Side-chain changes at the interface of a nanobody and a PqqD family protein

The target is a PqqD family protein from Blastococcus sp. TF02A_35, and the sequence used may be one domain of it. Its binding site combines a helical surface, where hydrophobic residues lie among acidic ones, with a strand and nearby loops. The binder is a nanobody of 119 residues.

Target sequence: MEKEVEKPEKAFDARVSAQGDTLLLVRRGEAYELDAVAGLIWRHCDGTKTVEDIATVIAAEYDVSLDDAKADARELVAQLARMGLVE

Starting nanobody: QVQLQESGGGLVQSGGSLRLSCAASRNIISLYAMGWYRQAPGNQRELVASIRFFGRTNYVDSVKGRFTISRDIAENTVYLQMNSLNPEDTAVYYCKGTLLKDSSTDDYWGKGTQVTVSS

The two are predicted to dock like this:
């Protein structure tokens, strides 16, 4: 019963940390490995873009269809929201 | 460490269906690609199906039209719906996950789940 986030925004206490070539998303002492694609999506969670807007950025960056980018972005943002990393 | 946990294997009659699941551990946000491989006794492990970001899927020819791979990115879980099973599908099925980094990739494997299809 989780509400869809309309314009996802990074949690104010979340940050990205680099450990060699590994990217970590860190919040409240918890660290999560961040895939390069997930990293791009998370960077665009700035409170001003819908998932559709983020998908447009992803589609252009990776030269993929907007529909595929929308589907993946929506699901990833839901994951981030469940983990408390976006609001 | 990323850990992958398979479930859904078992014994089924020919013509039947099974659905395999594989969940990645919670210390990873997502995996660039996930998929299923299988290994029957005396054979090498072979690709069955894979799915990567942006809806790109790949299937070995022998399962096309019968198996469907799907992914729930929010749950970090991949599924394999196996329909119209026949004894040739009998194997241990392994989940594979790939994490995409800036200059490299990491591959992870599950322990495997047995699928047995009886005549």
């Amino acid at each position: 019963m989780e509400k869809e986030v309309e314009k996802p925004e990074k949690a104010f206490d979340a940050r990205v940390s680099a450990q060699g070539d590994t990217l970590l998303l860190v919040r409240r002492g918890e660290a999560y490995e961040l895939d390069a694609v997930a990293g791009l999506i998370w960077r665009h969670c700035d409170g001003t873009k819908t998932v559709e807007d983020i998908a447009t950025v992803i589609a252009a960056e990776y030269d993929v269809s907007l529909d595929d980018a929308k589907a993946d972005a929506r699901e990833l943002v839901a994951q981030l929201a469940r983990m408390g990393l976006v609001e | 460490q990323v850990q992958l946990q398979e479930s859904g294997g078992g014994l089924v009659q020919s013509g039947g269906s099974l659905r395999l699941s594989c969940a990645a551990s919670r210390n990873i946000i997502s995996l660039y690609a996930m998929g299923w491989y299988r290994q029957a006794p005396g054979n090498q492990r072979e690709l069955v199906a894979s799915i990567r970001f942006f809806g790109r899927t790949n299937y070995v020819d022998s399962v096309k039209g019968r198996f469907t791979i799907s992914r729930d990115i929010a749950e970090n879980t991949v599924y394999l719906q196996m329909n119209s099973l026949n004894p040739e599908d009998t194997a241990v099925y392994y989940c594979k996950g790939t994490l995409l980094k800036d200059s490299s990739t990491d591959d992870y494997w599950g322990k495997g789940t047995q699928v047995t299809v009886s005549s």

Numbering is sequential along each chain and follows no antibody scheme. All structures and outcomes are computed rather than measured, with each edit's effect inferred from a model's assessment of the interface. Every step starts from the working design, the best sequence so far.

The first step makes the edits S30Y+F54T+L100G, and predicted binding is weaker. In the starting nanobody, Phe54 of CDR2 rests against the target's Val37, Ile58, Tyr62, Val64, Asp68 and Ala69, a largely hydrophobic patch. Ser30 of CDR1 only grazes the target, while Leu100 of CDR3 hydrogen-bonds through its backbone to target Asp35 and Ala36. The variant cannot be placed reliably, and although lost hydrophobic bulk is a plausible cause, the edits cannot be separated here.

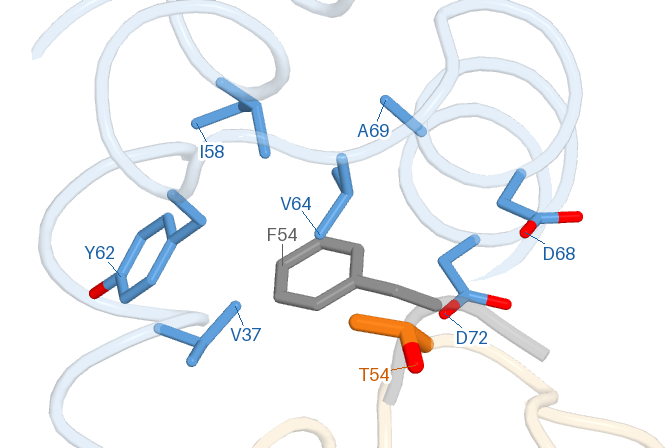
F54T overlaid on the earlier pose near target Val37, Ile58 and Tyr62, with the old side chain gray, the new one orange and target residues blue. These views use one predicted model apiece and draw its polar contacts as dashes; some don't hold up in repeat predictions, and the text doesn't count them.

With F54T alone, the modelled interface deteriorates sharply. Again no dependable pose emerges. Threonine is short and polar, and probably cannot cover the patch as the phenyl ring does. The contacts do not explain why it costs more alone than in the previous combination.

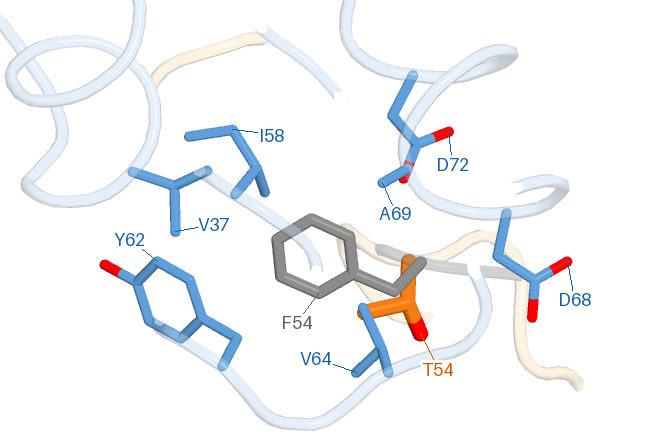
F54T overlaid on the earlier pose, facing target Val37, Tyr62, Val64 and Ala69.

Next, I28R+Y32S+F54H greatly decreases predicted affinity. In CDR1, Ile28 originally lies against target Glu33, and the backbone of the binder's Tyr32 bonds to target Asp35. Histidine keeps a ring at position 54, but a smaller, more polar one that may suit the patch poorly. The variant's placement is uncertain, and the CDR1 edits could also contribute.

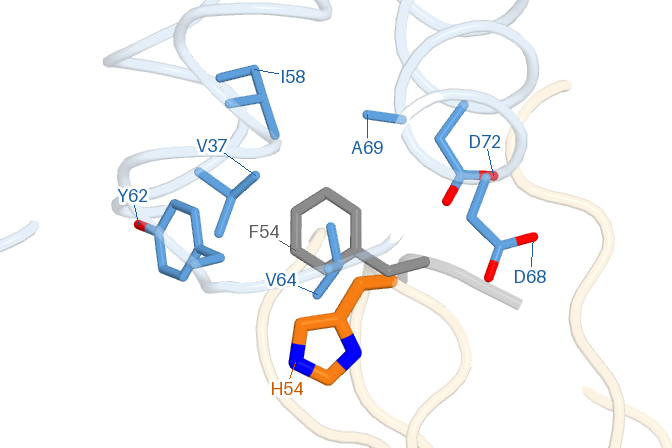
F54H beside target Val37, Ile58, Tyr62 and Val64.

The combination F54L+L99S+L100E gives much weaker predicted binding. It removes the aromatic ring along with the CDR3 leucines that touch target Asp35 and Ala36, leaving no trustworthy pose. Reduced nonpolar contact in either loop could be responsible, and the starting sequence remains the working design.

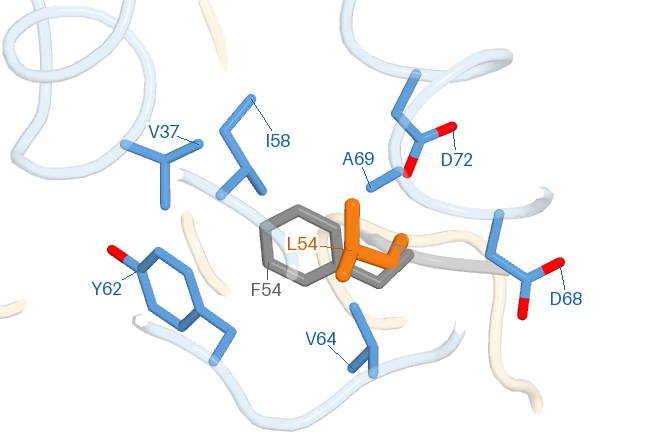
F54L among target Val37, Ile58, Tyr62 and Ala69.

At the fifth step, A33E, the modelled interface improves. Neither alanine nor glutamate at this CDR1 position makes a consistent contact with the target, so any explanation, such as an effect on loop shape, is conjecture. A33E is carried forward.

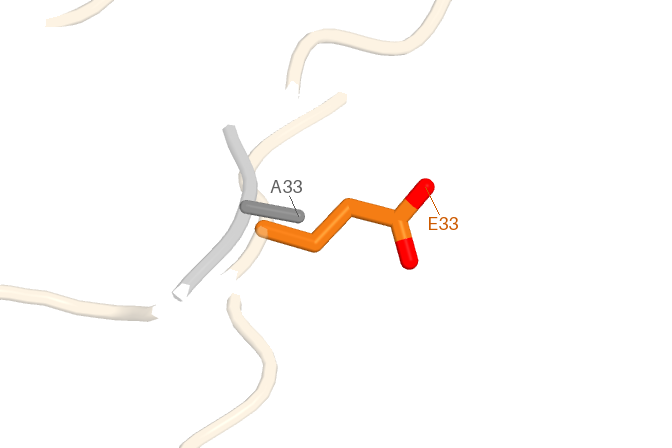
A33E in the binder, with no target residue near enough to draw.

Adding I28V+S30G+L100E increases predicted affinity substantially. Where Ile28 leaned on target Glu33 and Ser30 made only glancing contact, Val28 and Gly30 both form backbone hydrogen bonds to target Gln79, against which the intervening Ile29 now also packs. Smaller side chains may let CDR1 settle closer to that helix. In CDR3, Glu100 gives up leucine's packing on target Ala36 but keeps the backbone bonds to Asp35 and Ala36, and the binder's Ser103 and Ser104 gain backbone bonds to target Asp21. No single edit can be credited, and all three join the working design.

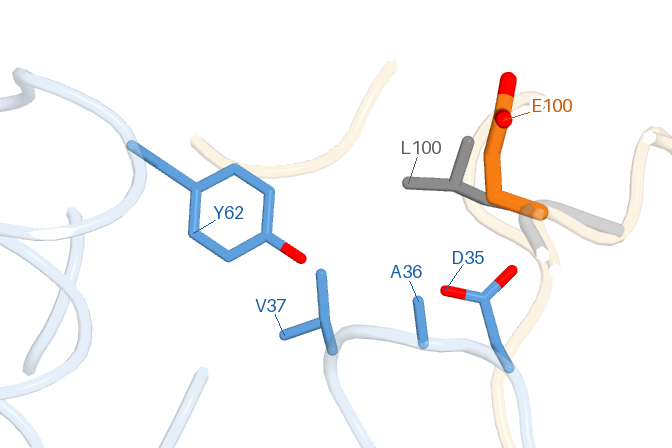
L100E with target Asp35, Ala36, Val37 and Tyr62.

F54W leaves predicted binding essentially unchanged. Tryptophan covers the same patch as phenylalanine and keeps the backbone hydrogen bond to target Asp72, although the binder's Tyr32 loses contact with target Val37. The patch appears to accept a larger aromatic ring without rewarding it, and Phe54 stays.

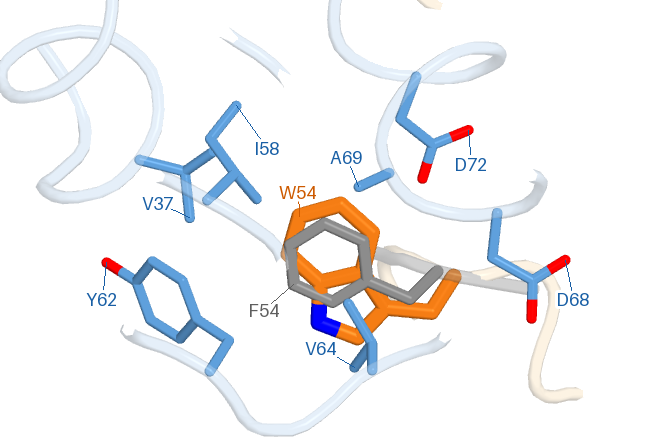
F54W against target Val37, Ile58, Tyr62 and Asp72.

After L31R, predicted affinity decreases steeply. Leu31 of CDR1 only brushes target Asp35, so direct contacts do not explain why the variant has no reliable pose. Leucine may support the loop's shape in a way that a long, charged side chain cannot, even with an acidic target residue nearby.

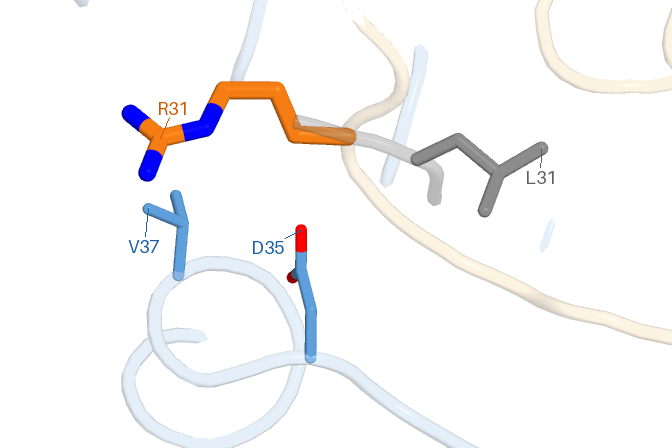
L31R near target Asp35 and Val37.

The ninth step is D106H, and the modelled interface deteriorates. Asp106 of CDR3 sits close to target Glu33, an apparently unfavorable pairing of negative charges. Histidine removes that pairing but finds no lasting contact of its own. Meanwhile the binder's Tyr32 leaves target Val37, and Ser103 loses its backbone bond to target Asp21. The aspartate may help organize CDR3 enough to outweigh any repulsion.

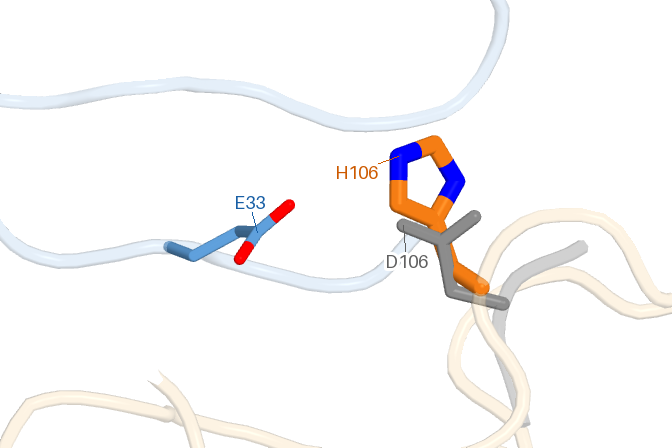
D106H next to target Glu33.

E100F makes predicted binding far weaker. The new ring packs against target Asp21 and Thr22, but position 100 no longer bonds to target Asp35 and Ala36. The backbone bonds from Ser103 and Ser104 to target Asp21 also disappear, as does the contact of binder Tyr32 with target Val37. The ring seems to pull CDR3 out of alignment, trading well-placed hydrogen bonds for contact with a polar surface.

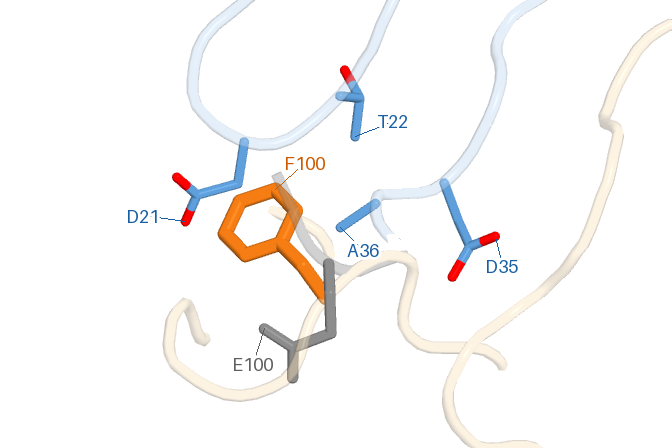
E100F with target Asp21, Thr22, Asp35 and Ala36.

With G55R, predicted affinity stays about level. Gly55 of CDR2 scarcely reaches target Asp72, whereas arginine lies against target Asp68 and Ala71 and forms a salt bridge with the former. The cost of desolvating and ordering a flexible side chain may cancel the attraction. The working design keeps glycine.

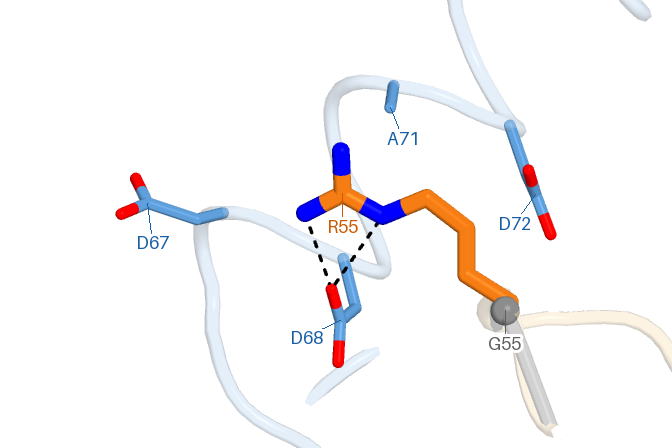
G55R alongside target Asp67, Asp68, Ala71 and Asp72.

Under G30N+F54L+S103G, the modelled interface deteriorates markedly. Asn30 bonds to target Asp35 and touches Leu76, in place of glycine's bond to Gln79. Leu54 still reaches target Val64, Ala69 and Asp72 but loses Val37, Ile58, Tyr62 and Asp68, suggesting that leucine is too small to span the patch. Gly103 gives up serine's bonds to target Asp21, and the backbone bonds from Glu100 to target Asp35 and from Ser104 to target Asp21 go too. With every CDR altered, the loss cannot be assigned to one edit.

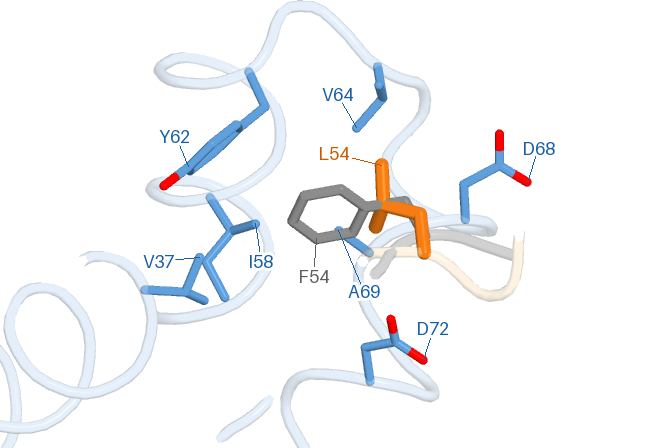
F54L with target Val37, Tyr62, Val64, Ala69 and Asp72.

The thirteenth step, N27G+R56M+L99W, brings a large decrease in predicted affinity. In the working design, Asn27 of CDR1 pairs backbone to backbone with target Glu33, Leu99 rests on target Glu33 and Asp35, and Arg56 of CDR2 has no stable partner on the target. The variant has no clear placement. Glycine could loosen CDR1, or tryptophan could crowd the end of the target's strand.

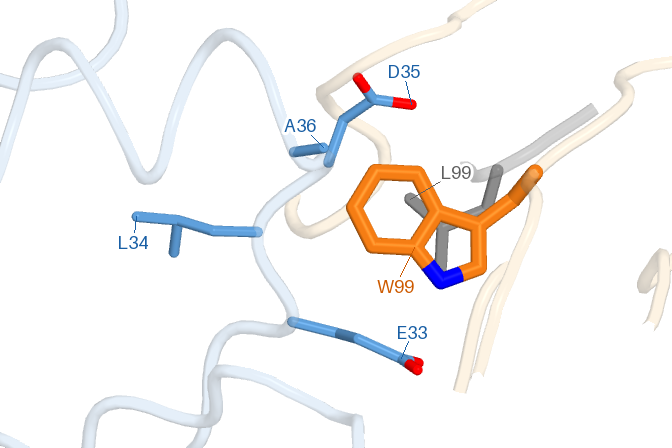
L99W superimposed on the earlier pose, near target Glu33, Leu34 and Asp35.

For N27I alone, predicted binding is much weaker, and the pose becomes uncertain. The original bond to target Glu33 uses only main-chain atoms, which isoleucine also has. However, asparagine readily adopts backbone angles that a β-branched residue resists, so the side chain may matter for how it positions the loop.

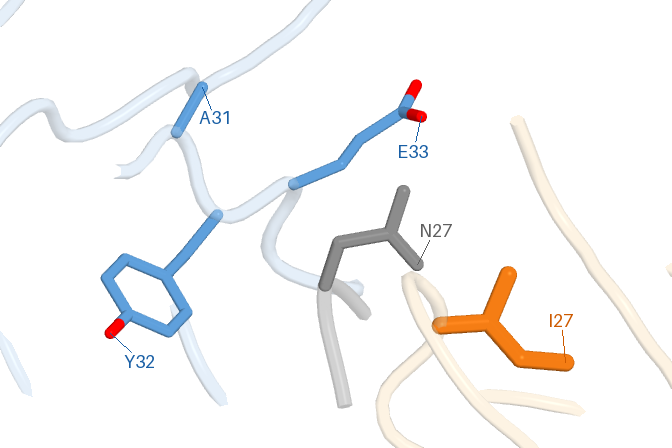
N27I superimposed on the earlier pose, beside target Ala31, Tyr32 and Glu33.

When F54S+E100S+S103D is introduced, the modelled interface deteriorates severely. No credible pose remains from which to read new contacts. Serine probably leaves the patch under position 54 uncovered, and Asp103 puts a negative charge where serine bonded to target Asp21. The share due to E100S, at a position that engages the target through its backbone, is unknown.

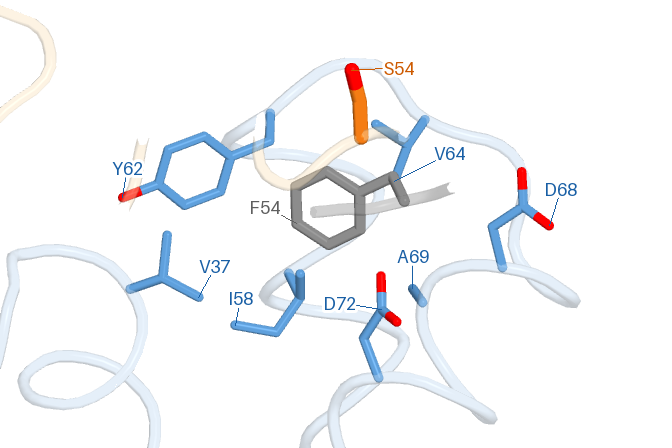
F54S facing target Val37, Ile58, Tyr62 and Val64.

I29K+Y32R+L99W decreases predicted affinity greatly, and the nanobody shifts to a different pose. Ile29 ordinarily nestles among target Tyr32, Leu34, Ala38, Gln79, Leu80 and Leu85, with its backbone paired to target Glu33 and Asp35. Lys29 instead meets target Tyr62 and the backbone of Glu61. Arg32 exchanges tyrosine's contacts with target Asp35 and Val37 for a hydrogen bond to Ser65 and a salt bridge with Asp67, while Trp99 has no steady partner. The cost of burying a charge at position 29 could drive the shift, though that edit is not isolated.

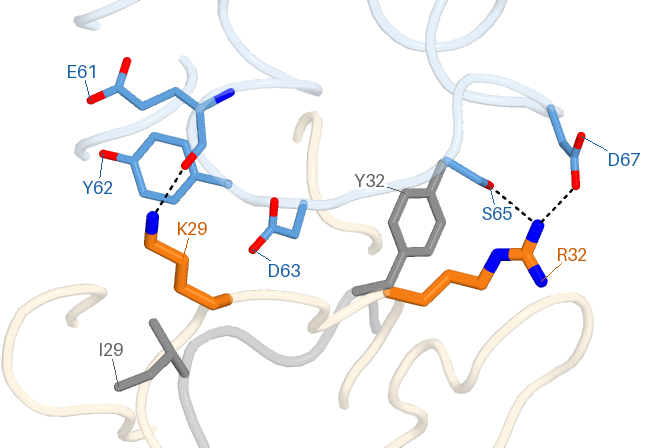
I29K and Y32R near target Glu61, Tyr62, Ser65 and Asp67, with the old binder overlaid on the new pose.

Following F54L+L99S+S104G, predicted binding is far weaker. The edits remove the ring from the hydrophobic patch, the leucine from target Glu33 and Asp35, and a CDR3 hydroxyl that bonds to target Asp21. The variant cannot be positioned with confidence. The result fits the other variants containing F54L, but none tests that edit alone.

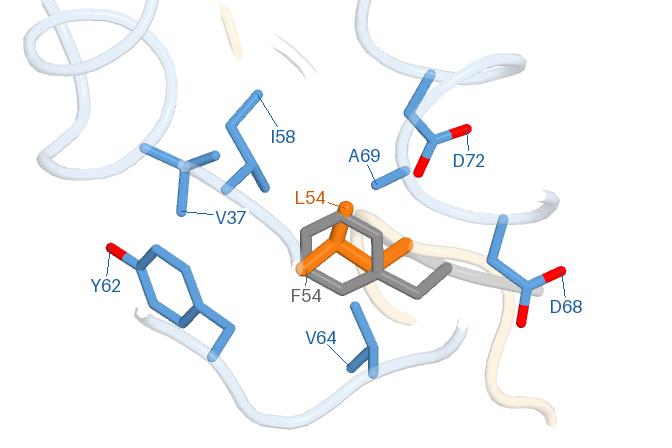
F54L near target Ile58, Tyr62, Val64 and Asp68.

With G30L+D102K+S103R, the modelled interface deteriorates. Leu30 packs against target Ala38 and Leu76, but positions 28 and 30 lose their bonds to target Gln79, and Ile29 loses its bond to target Asp35 and its contact with Ala38. In CDR3, Asp102 and Ser103 both hydrogen-bond to target Asp21 before the edit, yet neither Lys102 nor Arg103 holds on to it despite the complementary charge. New packing, by Val28 on target Glu33 and by Phe53 on target Ile41 and Asp72, apparently does not compensate, and the edits are dropped.

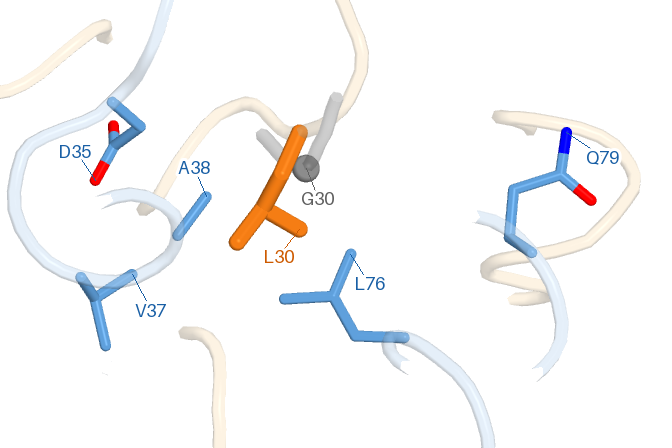
G30L amid target Asp35, Ala38, Leu76 and Gln79.

The best design overall is therefore the one from the sixth step, carrying I28V+S30G+A33E+L100E. Its predicted binding is much stronger than that of the starting nanobody, and its interface is modelled with confidence.

Final nanobody: QVQLQESGGGLVQSGGSLRLSCAASRNVIGLYEMGWYRQAPGNQRELVASIRFFGRTNYVDSVKGRFTISRDIAENTVYLQMNSLNPEDTAVYYCKGTLEKDSSTDDYWGKGTQVTVSS

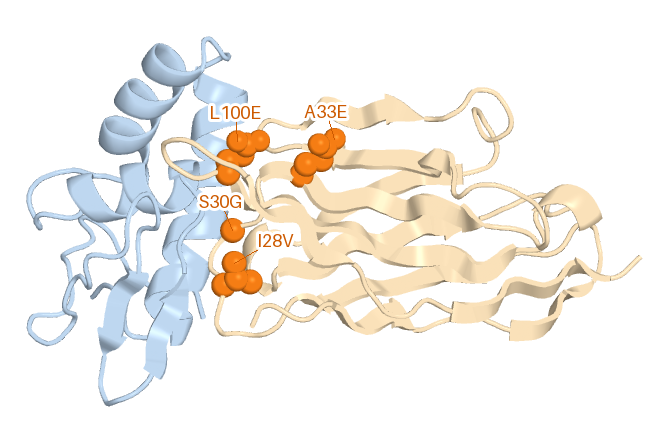
The whole final complex, with the target pale blue, the binder pale orange and side chains that differ from the start shown as orange spheres.

Against this target, the predictions favor hydrophobic anchors flanked by backbone hydrogen bonds. Binder position 54 calls for a large aromatic side chain, phenylalanine or tryptophan, to span the patch around target Val37, Ile58 and Tyr62. Ile29 appears to be another anchor, near target Leu34 and Leu80. Around it, the favored CDR1 keeps Asn27 and Leu31, takes glutamate at position 33, and has the small Val28 and Gly30 beside target Gln79, though these last two are supported only jointly with Glu100. In CDR3, the favored arrangement places Leu99 and the backbone of Glu100 at target Asp35, with Lys101, Asp102, Ser103 and Ser104 gathered around target Asp21. The binder's Phe53, Ile73 and Ala74 add packing, and its Glu75 pairs with target Arg82, but none of these is varied.

The predictions disfavor small polar residues at position 54, isoleucine at 27, arginine at 31, phenylalanine at 100 and probably a charge at 29. They also give little support to simple charge matching on this acidic surface, since neither a new salt bridge from position 55 nor replacing Asp106 with histidine increases predicted affinity. What they favor is keeping the anchors seated and the loop backbones aligned with the target.